# Designing a minibinder against a DsrE family protein

The binder covers a surface of helices and loops where exposed hydrophobic side chains lie among charged ones. The target is a DsrE family protein from Candidatus Acidulodesulfobacterales, possibly a single domain of it.

Target sequence: MAKVAVIVLEGTELKESVAKMRHAKIYSKEIKAEGNEIILIFDGNGTKWLDIISNDTSDFDFLNKLFREIQSMGIIYRACDFCSTRKEVKDSLVKKNIELVSEYDGHPNVGRLINEGYQVIVI

Starting binder, 69 residues: MTEREEQERELEGLARRFAAFIRERGGRLSESEYADLFARELLPEYDEEDADNLMILVGIRLVEFRRRQ

Co-folded model of the target and the binder:
């Protein structure tokens, strides 16, 4: 039984970006389904993904579907505080009670995750 | 022109076409109407996986357009 962190750095700009986000979701679900601990961390441009998919006032319900899948599996998700500010999505995420991480110069602390026994996948 | 620049131009064109269609219909499409427009405009020109990814990208751009207004 492993502890895994999946970090999404990929943004929302390209077809390949969508494919990468889809795989981040798939990996997180597979990891959880195999009885492992999983945390999904949206960092860098990835914070834009969390904003877009978590917007429950969206006119485009298919975007929310990705978020609902993550929630329905009970997957823990967080966003980088610093990057959420820089990408101008922080207010939106805070309004939705999404937990922001500010551990190392405003970012998640990957070193701490490793020390705590997390395997880290970056997308 | 790079592949990234081509993809961006392609996406911008699609987003403008969808935005124009949405405006003509009163500013909102149901999910099924959006899917029908997507199938009509994208599936003839793209394989299904590319079309599905483009649908998501177009949706994102339309959300961003709305936020700027």
């Amino acid at each position: 039984m492993a502890k895994v962190a999946v970090i999404v750095l990929e943004g929302t700009e390209l077809k390949e970006s969508v494919a990468k986000m889809r795989h981040a979701k798939i990996y997180s679900k597979e990891i959880k389904a195999e009885g492992n601990e999983i945390i999904l961390i949206f960092d860098g441009n990835g914070t834009k993904w969390l904003d877009i998919i978590s917007n429950d006032t969206s006119d485009f319900d298919f975007l929310n579907k990705l978020f609902r899948e993550i929630q329905s599996m009970g997957i823990i998700y967080r966003a980088c505080d610093f990057c959420s500010t820089r990408k101008e999505v922080k207010d939106s995420l805070v309004k939705k009670n999404i937990e922001l991480v500010s551990e190392y110069d405003g970012h998640p602390n990957v070193g701490r995750l490793i020390n705590e026994g997390y395997q880290v996948i970056v997308i | 022109m790079t592949e990234r620049e081509e993809q961006e131009r392609e996406l911008e064109g699609l987003a403008r076409r969808f935005a124009a269609f949405i405006r003509e219909r009163g500013g909102r499409l149901s999910e099924s109407e959006y899917a029908d427009l997507f199938a009509r405009e994208l599936l003839p020109e793209y394989d299904e996986e590319d079309a599905d990814n483009l649908m998501i990208l177009v949706g994102i751009r339309l959300v961003e357009f709305r936020r700027r207004q």

All structures and effects here are computed predictions, not measurements. Each variant is built from the parent, the best design so far, and replaces it only by improving on it.

## The third helix and its neighbours

Would changing leucine 54 to phenylalanine and leucine 57 to glutamine hurt the binder's grip?

Prediction: Yes, greatly. In the parent, both leucines rest against target Lys15, and Leu57 also meets target Leu14 and Val18. Polar glutamine may suit that greasy patch poorly, but the variant cannot be docked reliably, and neither edit can be singled out.

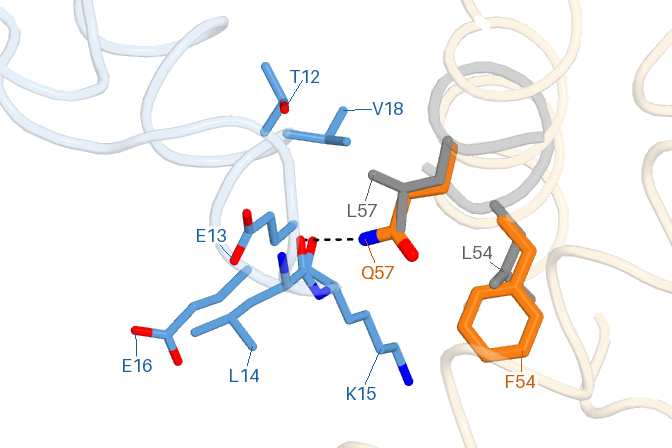
Leucine 54 to phenylalanine and leucine 57 to glutamine near target Leu14, Lys15 and Val18, with old side chains gray, new ones orange and target residues blue. Only one of the repeated predictions is pictured each time, with dashes for its possible hydrogen bonds; the discussion ignores those that don't recur across predictions.

Are glutamate 8 to aspartate and leucine 54 to phenylalanine likely to make the binder stickier?

Prediction: No, likely less sticky. Binder Glu8, in the first helix, only grazes target Glu13, so disturbed packing against target Lys15 is a plausible cause. The modelled placement is too uncertain to confirm it.

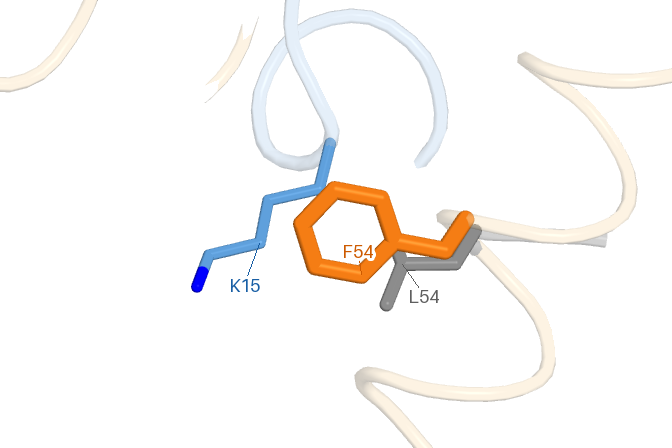
Leucine 54 to phenylalanine beside target Lys15.

Do glutamate 8 to tyrosine and asparagine 53 to glycine weaken binding?

Prediction: Yes, they do. Binder position 8 stays peripheral. Glycine gives up the asparagine's packing against target Lys15 and Val18 and its hydrogen bond to target Arg22. It may also loosen the helix, though the edits' effects cannot be separated.

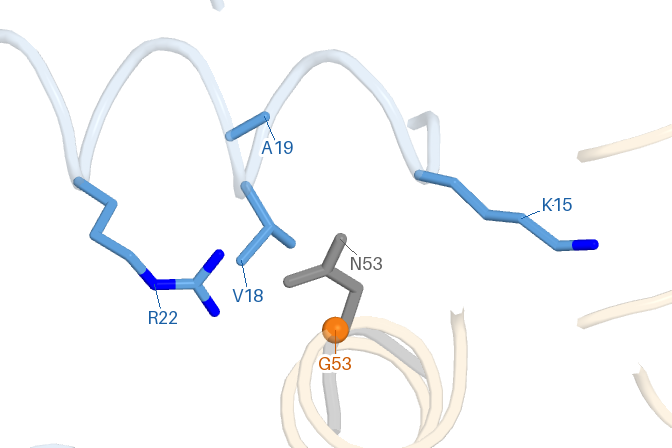
Asparagine 53 to glycine near target Lys15, Val18 and Arg22.

Does binding survive aspartate 50 to tyrosine and methionine 55 to leucine intact?

Prediction: No, it weakens. Tyrosine lies against target Lys15 but cannot replace the aspartate's salt bridge to it. Leucine keeps the methionine's contact with target Phe62, so the missing charge is the likelier cause.

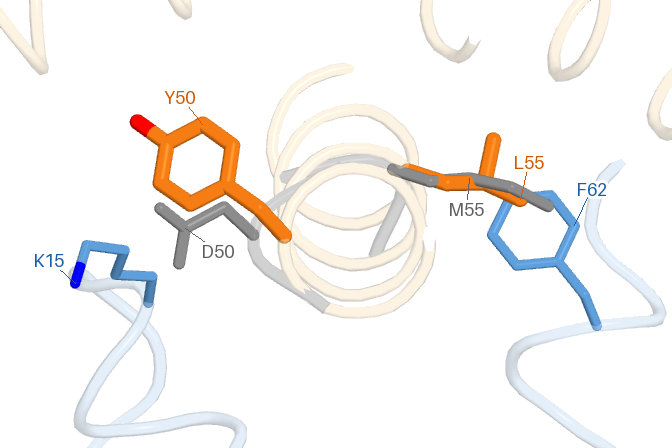
Aspartate 50 to tyrosine and methionine 55 to leucine, with target Lys15 and Phe62.

Does methionine 55 to leucine alone give stronger binding than the parent's?

Prediction: No, binding roughly matches the parent, which stays. Either hydrophobic side chain meets target Phe62. Both Leu55 variants lose the salt bridge from binder Arg28 to target Asp59, so the previous decline points to the edit at binder Asp50.

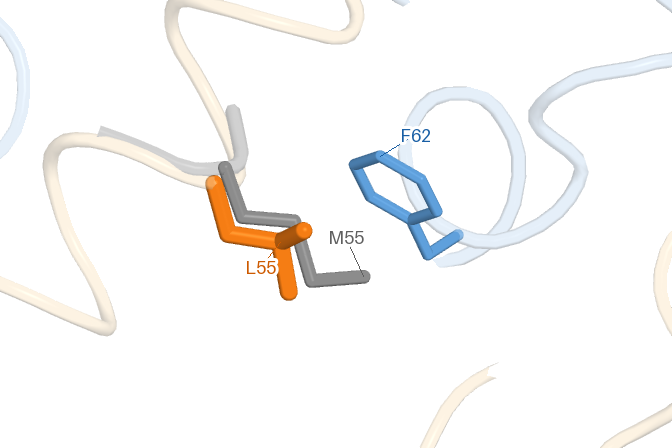
Methionine 55 to leucine beside target Phe62.

Is leucine 54 to lysine likely to hurt the interaction?

Prediction: Yes, it likely does. The edit puts a positive charge where leucine lay against positive target Lys15, and no dependable bound arrangement emerges. Repulsion is possible, but both phenylalanine variants also declined, suggesting that leucine's shape matters too.

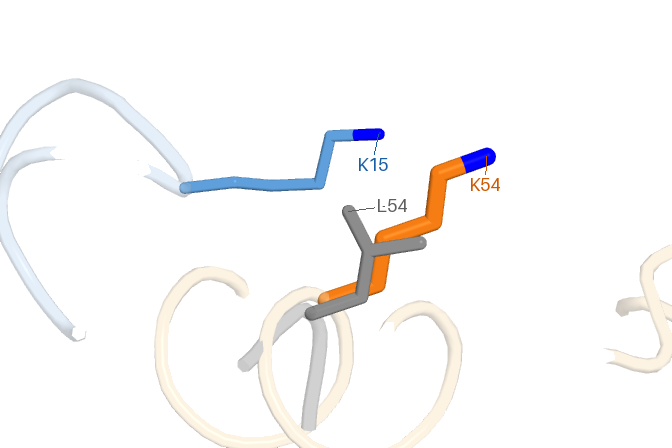
Leucine 54 to lysine beside target Lys15.

Would isoleucine 60 to alanine and arginine 66 to glutamate loosen the binder's hold?

Prediction: Yes, they would. Binder Ile60 nestles among target Thr12, Trp49, Ile52 and Leu63, of which alanine reaches only Ile52. Glutamate replaces a salt bridge to target Asp59 with like charges side by side. Either loss could be responsible.

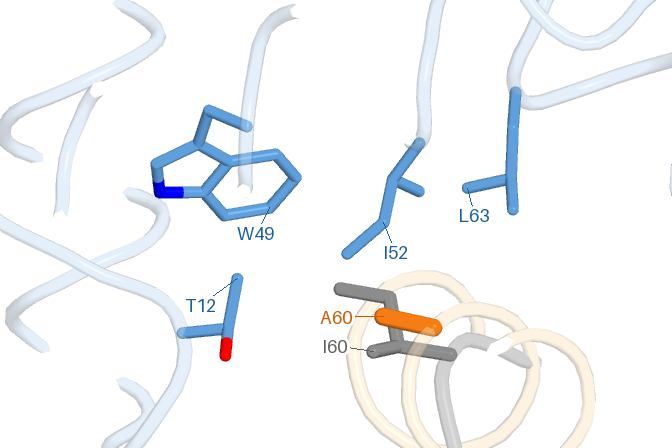
Isoleucine 60 to alanine among target Thr12, Trp49, Ile52 and Leu63.

## The target's loops and the surrounding rim

Are glutamate 31 to glutamine and leucine 62 to glutamine likely to make the binder stickier?

Prediction: No, likely unchanged, and the parent stays. In the binder's second helix, Gln31 removes a negative charge near target Asp61 and touches target Phe62. Binder Gln62 still meets target Phe60. Packing is lost elsewhere, including binder Tyr34 against target Phe62, so gains and losses may cancel.

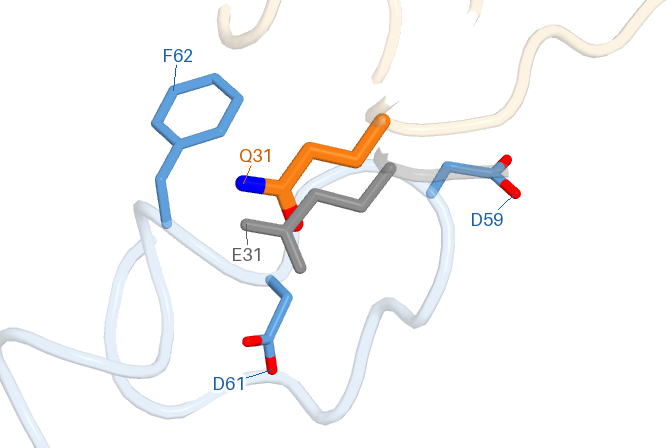
Glutamate 31 to glutamine near target Asp59, Asp61 and Phe62.

Do glutamate 8 to aspartate and arginine 61 to glutamate weaken binding?

Prediction: Yes, greatly. Both original side chains only brush target Glu13, and the variant's placement is unreliable, so contacts explain little. Reversing a positive charge beside that acidic residue may be costly.

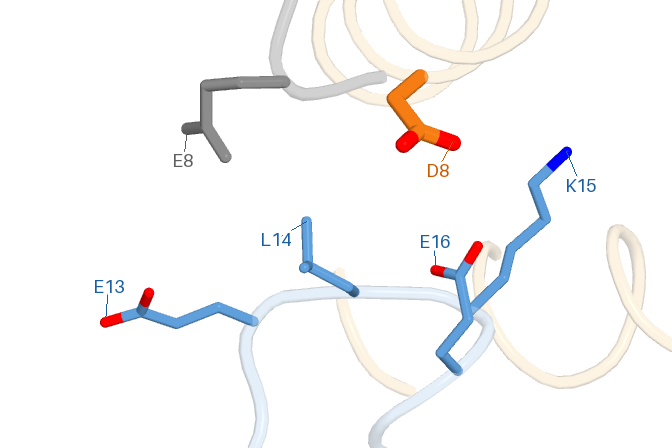
Glutamate 8 to aspartate near target Glu13 and Leu14, with the variant laid onto the parent's pose.

Does binding survive glutamate 31 to aspartate and aspartate 52 to glutamine intact?

Prediction: Yes, and it improves greatly, making this variant the parent. Binder Glu31 sat near target Asp61, whereas the shorter Asp31 rests against target Asp59 and Phe60, despite sharing Asp59's charge. Binder Asp52 grazed target Arg22, and Gln52 makes no lasting contact.

Elsewhere, binder Phe18 reaches target Phe60, and binder Ser32 hydrogen-bonds to the backbone of target Asp61. A better seat on this loop may outweigh lost contacts, such as binder Arg28's salt bridge, but neither edit can take sole credit.

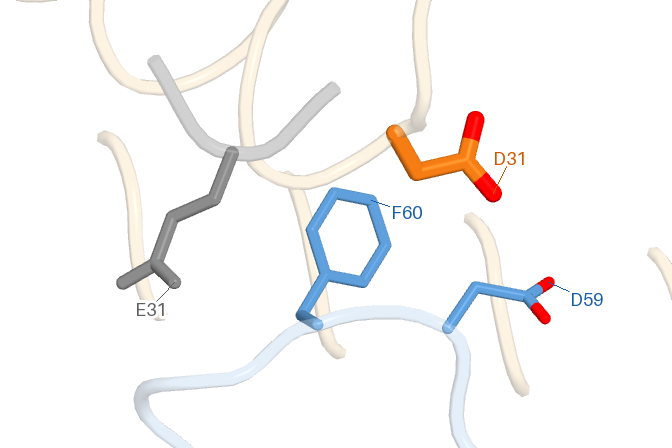
Glutamate 31 to aspartate beside target Asp59 and Phe60, with the old binder laid onto the new pose.

Does arginine 66 to glycine bring about stronger binding than the parent's?

Prediction: No, binding weakens sharply. Glycine cannot keep the salt bridge to target Asp59, and binder Ser32 loses its backbone hydrogen bond to the same loop. Arginine may help hold this acidic stretch in place.

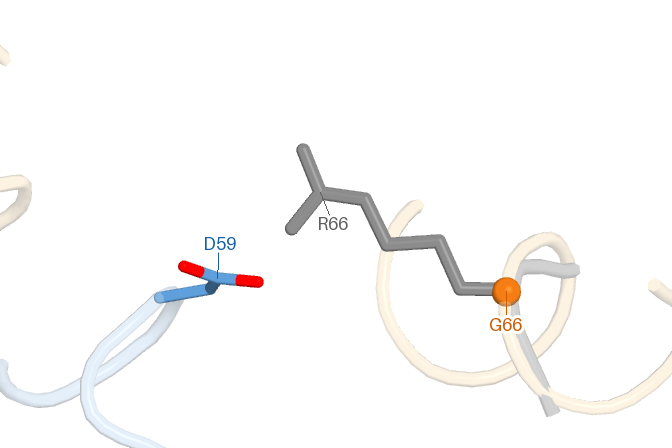
Arginine 66 to glycine near target Asp59.

Are asparagine 53 to alanine and glycine 59 to alanine likely to hurt the interaction?

Prediction: No, they should help, and this variant becomes the parent. Binder Ala53 loses the hydrogen bond to target Arg22 but, unlike the earlier glycine, still packs against target Lys15 and Val18. Binder Ala59 adds a methyl group against target Phe60 and Phe62, which glycine hardly reached. Alanine also favors helices, so both edits may contribute.

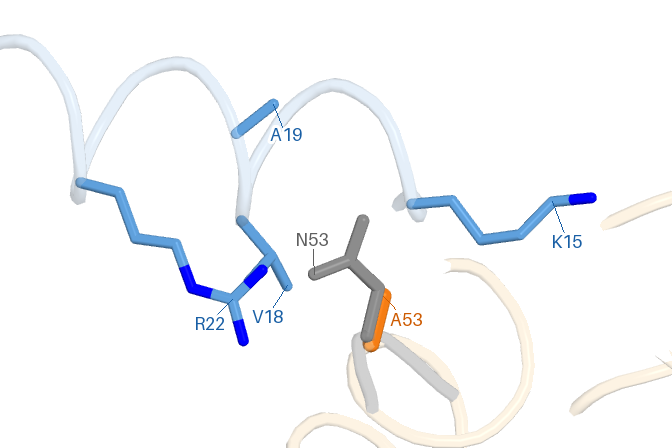
Asparagine 53 to alanine near target Lys15, Val18 and Arg22.

Would leucine 11 to lysine and valine 63 to tyrosine hurt the binder's grip?

Prediction: Yes, severely. Binder Lys11 hydrogen-bonds to the backbone of target Glu13, which leucine only skimmed. Binder Tyr63 hydrogen-bonds to target Asp51 and meets target Ile52 and Asn55, but abandons valine's contact with target Phe60. Binder Ile60 also leaves target Leu63, suggesting that the new bonds do not repay the disrupted packing.

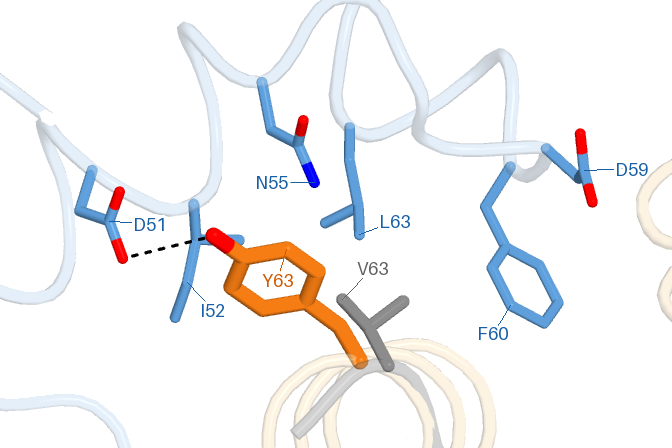
Valine 63 to tyrosine near target Asp51, Ile52, Asn55 and Phe60.

Is leucine 29 to isoleucine likely to make the binder stickier?

Prediction: No, likely unchanged, so the parent stays. This binder loop position has no consistent target contact with either side chain, which probably explains its tolerance of a similar residue.

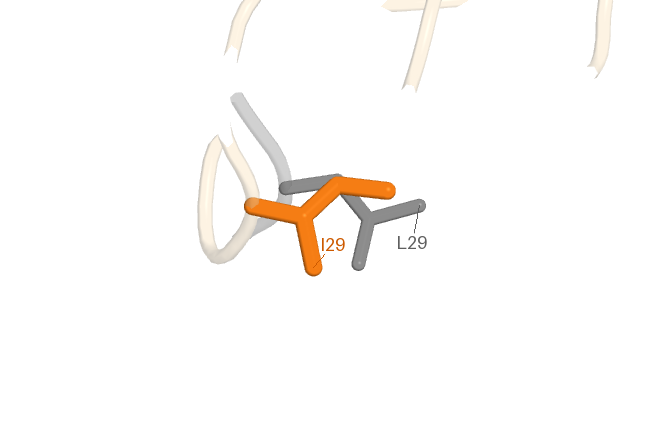
Leucine 29 to isoleucine, with no target residue close enough to draw.

Do serine 32 to alanine and alanine 59 to glutamine weaken binding?

Prediction: Yes, greatly. Binder Ala32 lacks the hydroxyl that bonded to the backbone of target Asp61. Binder Gln59 touches target Phe60 but no longer Phe62, and binder Phe18 loses its contact with Phe60. Glutamine may be too long and polar here, though either edit could unseat the loop.

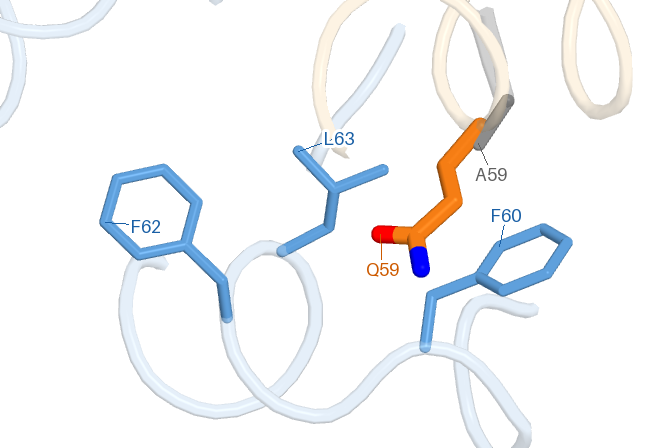
Alanine 59 to glutamine near target Phe60, Phe62 and Leu63.

## The flanking helices and interface edges

Does binding survive leucine 11 to isoleucine intact?

Prediction: Yes, and it improves, so this variant becomes the parent. Leucine grazes target Glu13, and isoleucine also brushes target Leu14. Binder Gln7 trades a hydrogen bond to target Glu16 for packing against target Lys15. These small shifts do not clearly explain the gain, though the branched side chain may seat the first helix better.

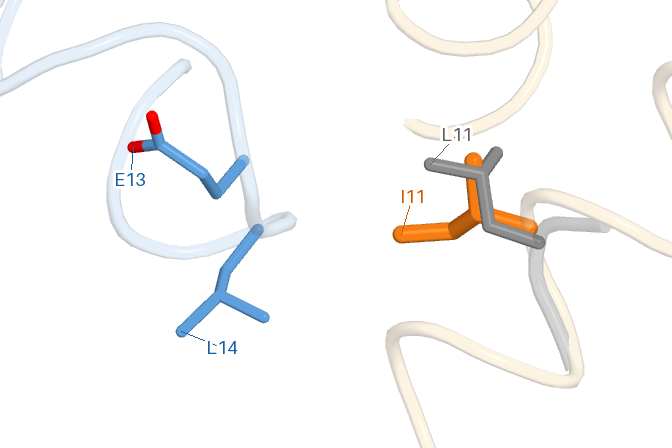
Leucine 11 to isoleucine near target Glu13 and Leu14.

Do arginine 4 to tyrosine and alanine 35 to valine give stronger binding than the parent's?

Prediction: No, binding weakens. Binder position 4 still meets target Leu14, and position 35 still meets target Phe60 and Phe62. The contacts leave the decline unexplained, although valine may crowd the rings.

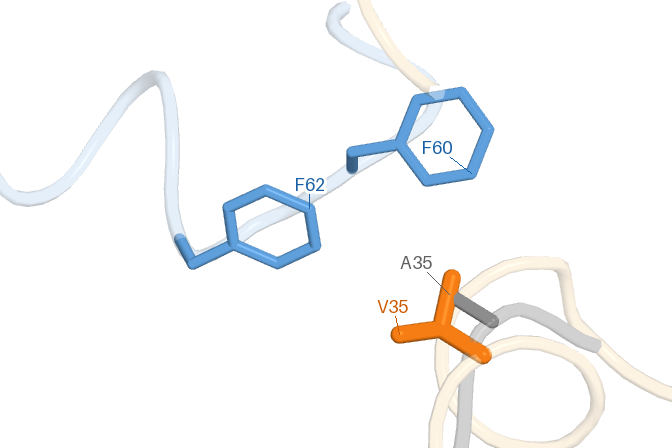
Alanine 35 to valine beside target Phe60 and Phe62.

Is glutamine 52 to alanine likely to hurt the interaction?

Prediction: Yes, it likely does. Glutamine only skims target Arg22, and alanine has no regular contact, so the effect is probably indirect. Binder Asp31 shifts from target Asp59 to Asp61, and binder Phe18 parts from target Phe60.

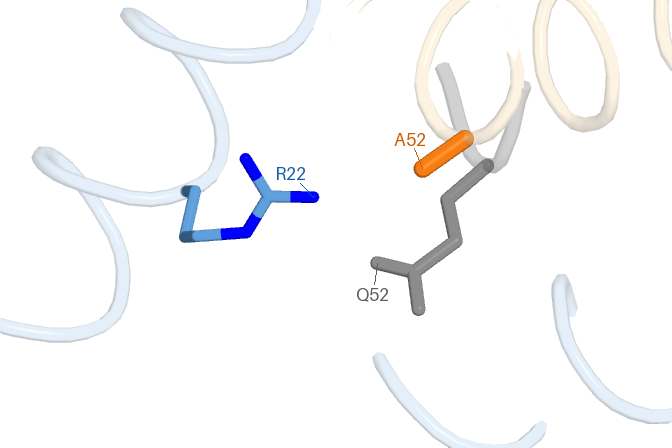
Glutamine 52 to alanine near target Arg22.

Would phenylalanine 18 to tyrosine and arginine 66 to leucine loosen the binder's hold?

Prediction: Yes, greatly. Binder Tyr18 loses the contact with target Phe60, perhaps because its hydroxyl fits poorly. Binder Arg66 only brushes target Asp59 and Phe60 in this parent, and leucine brushes Asp59 without offering a complementary charge. Binder Ser32's backbone hydrogen bond also disappears. The two edits' shares are unknown.

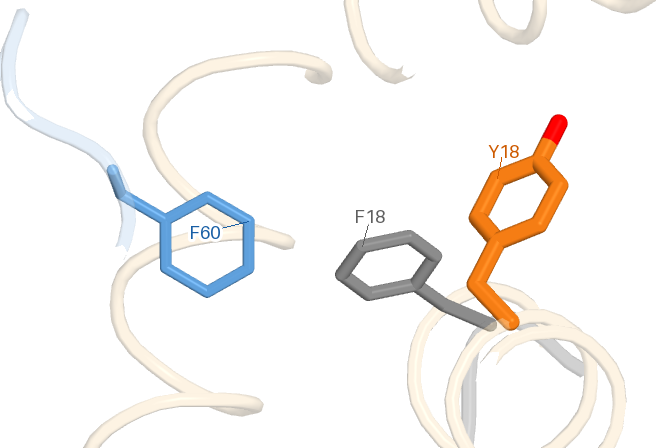
Phenylalanine 18 to tyrosine near target Phe60.

## The whole interface

The best design carries leucine 11 to isoleucine, glutamate 31 to aspartate, aspartate 52 to glutamine, asparagine 53 to alanine and glycine 59 to alanine. Its interface is confidently modelled, and it is predicted to bind far better than the starting design.

Final binder: MTEREEQEREIEGLARRFAAFIRERGGRLSDSEYADLFARELLPEYDEEDAQALMILVAIRLVEFRRRQ

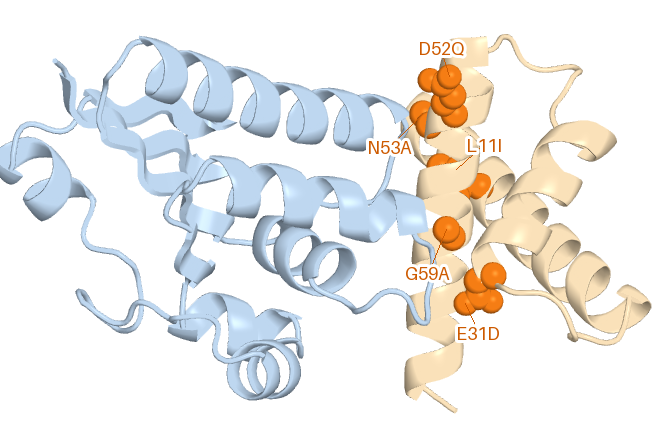
The final complex, with the target pale blue, the binder pale orange and side chains that differ from the start as orange spheres.

The predictions favor close hydrophobic packing from the binder's third helix. Leu54 and Leu57 cover the patch formed by target Leu14, Lys15 and Val18, helped by Ala53 and Ile56. Binder Ile60 sits among target Thr12, Trp49, Ile52 and Leu63. Around target Phe60 and Phe62, the favored binder side chains are compact Ala35, Ala59 and Val63, along with aromatic Phe18.

At the rim, the predictions favor binder Asp50 paired with target Lys15, Ser32's hydroxyl at the backbone of target Asp61, and Arg61 and Arg66 near the target's acidic loops. They also favor keeping binder Ile11, Asp31 and Gln52, whose benefits may come from how they seat the binder.

They argue against lysine or phenylalanine at binder position 54, bulkier residues beside the target's phenylalanines, trimming Ile60, and removing the charges that face target Lys15 and Asp59. Several of these cautions rest on paired edits and are therefore less certain.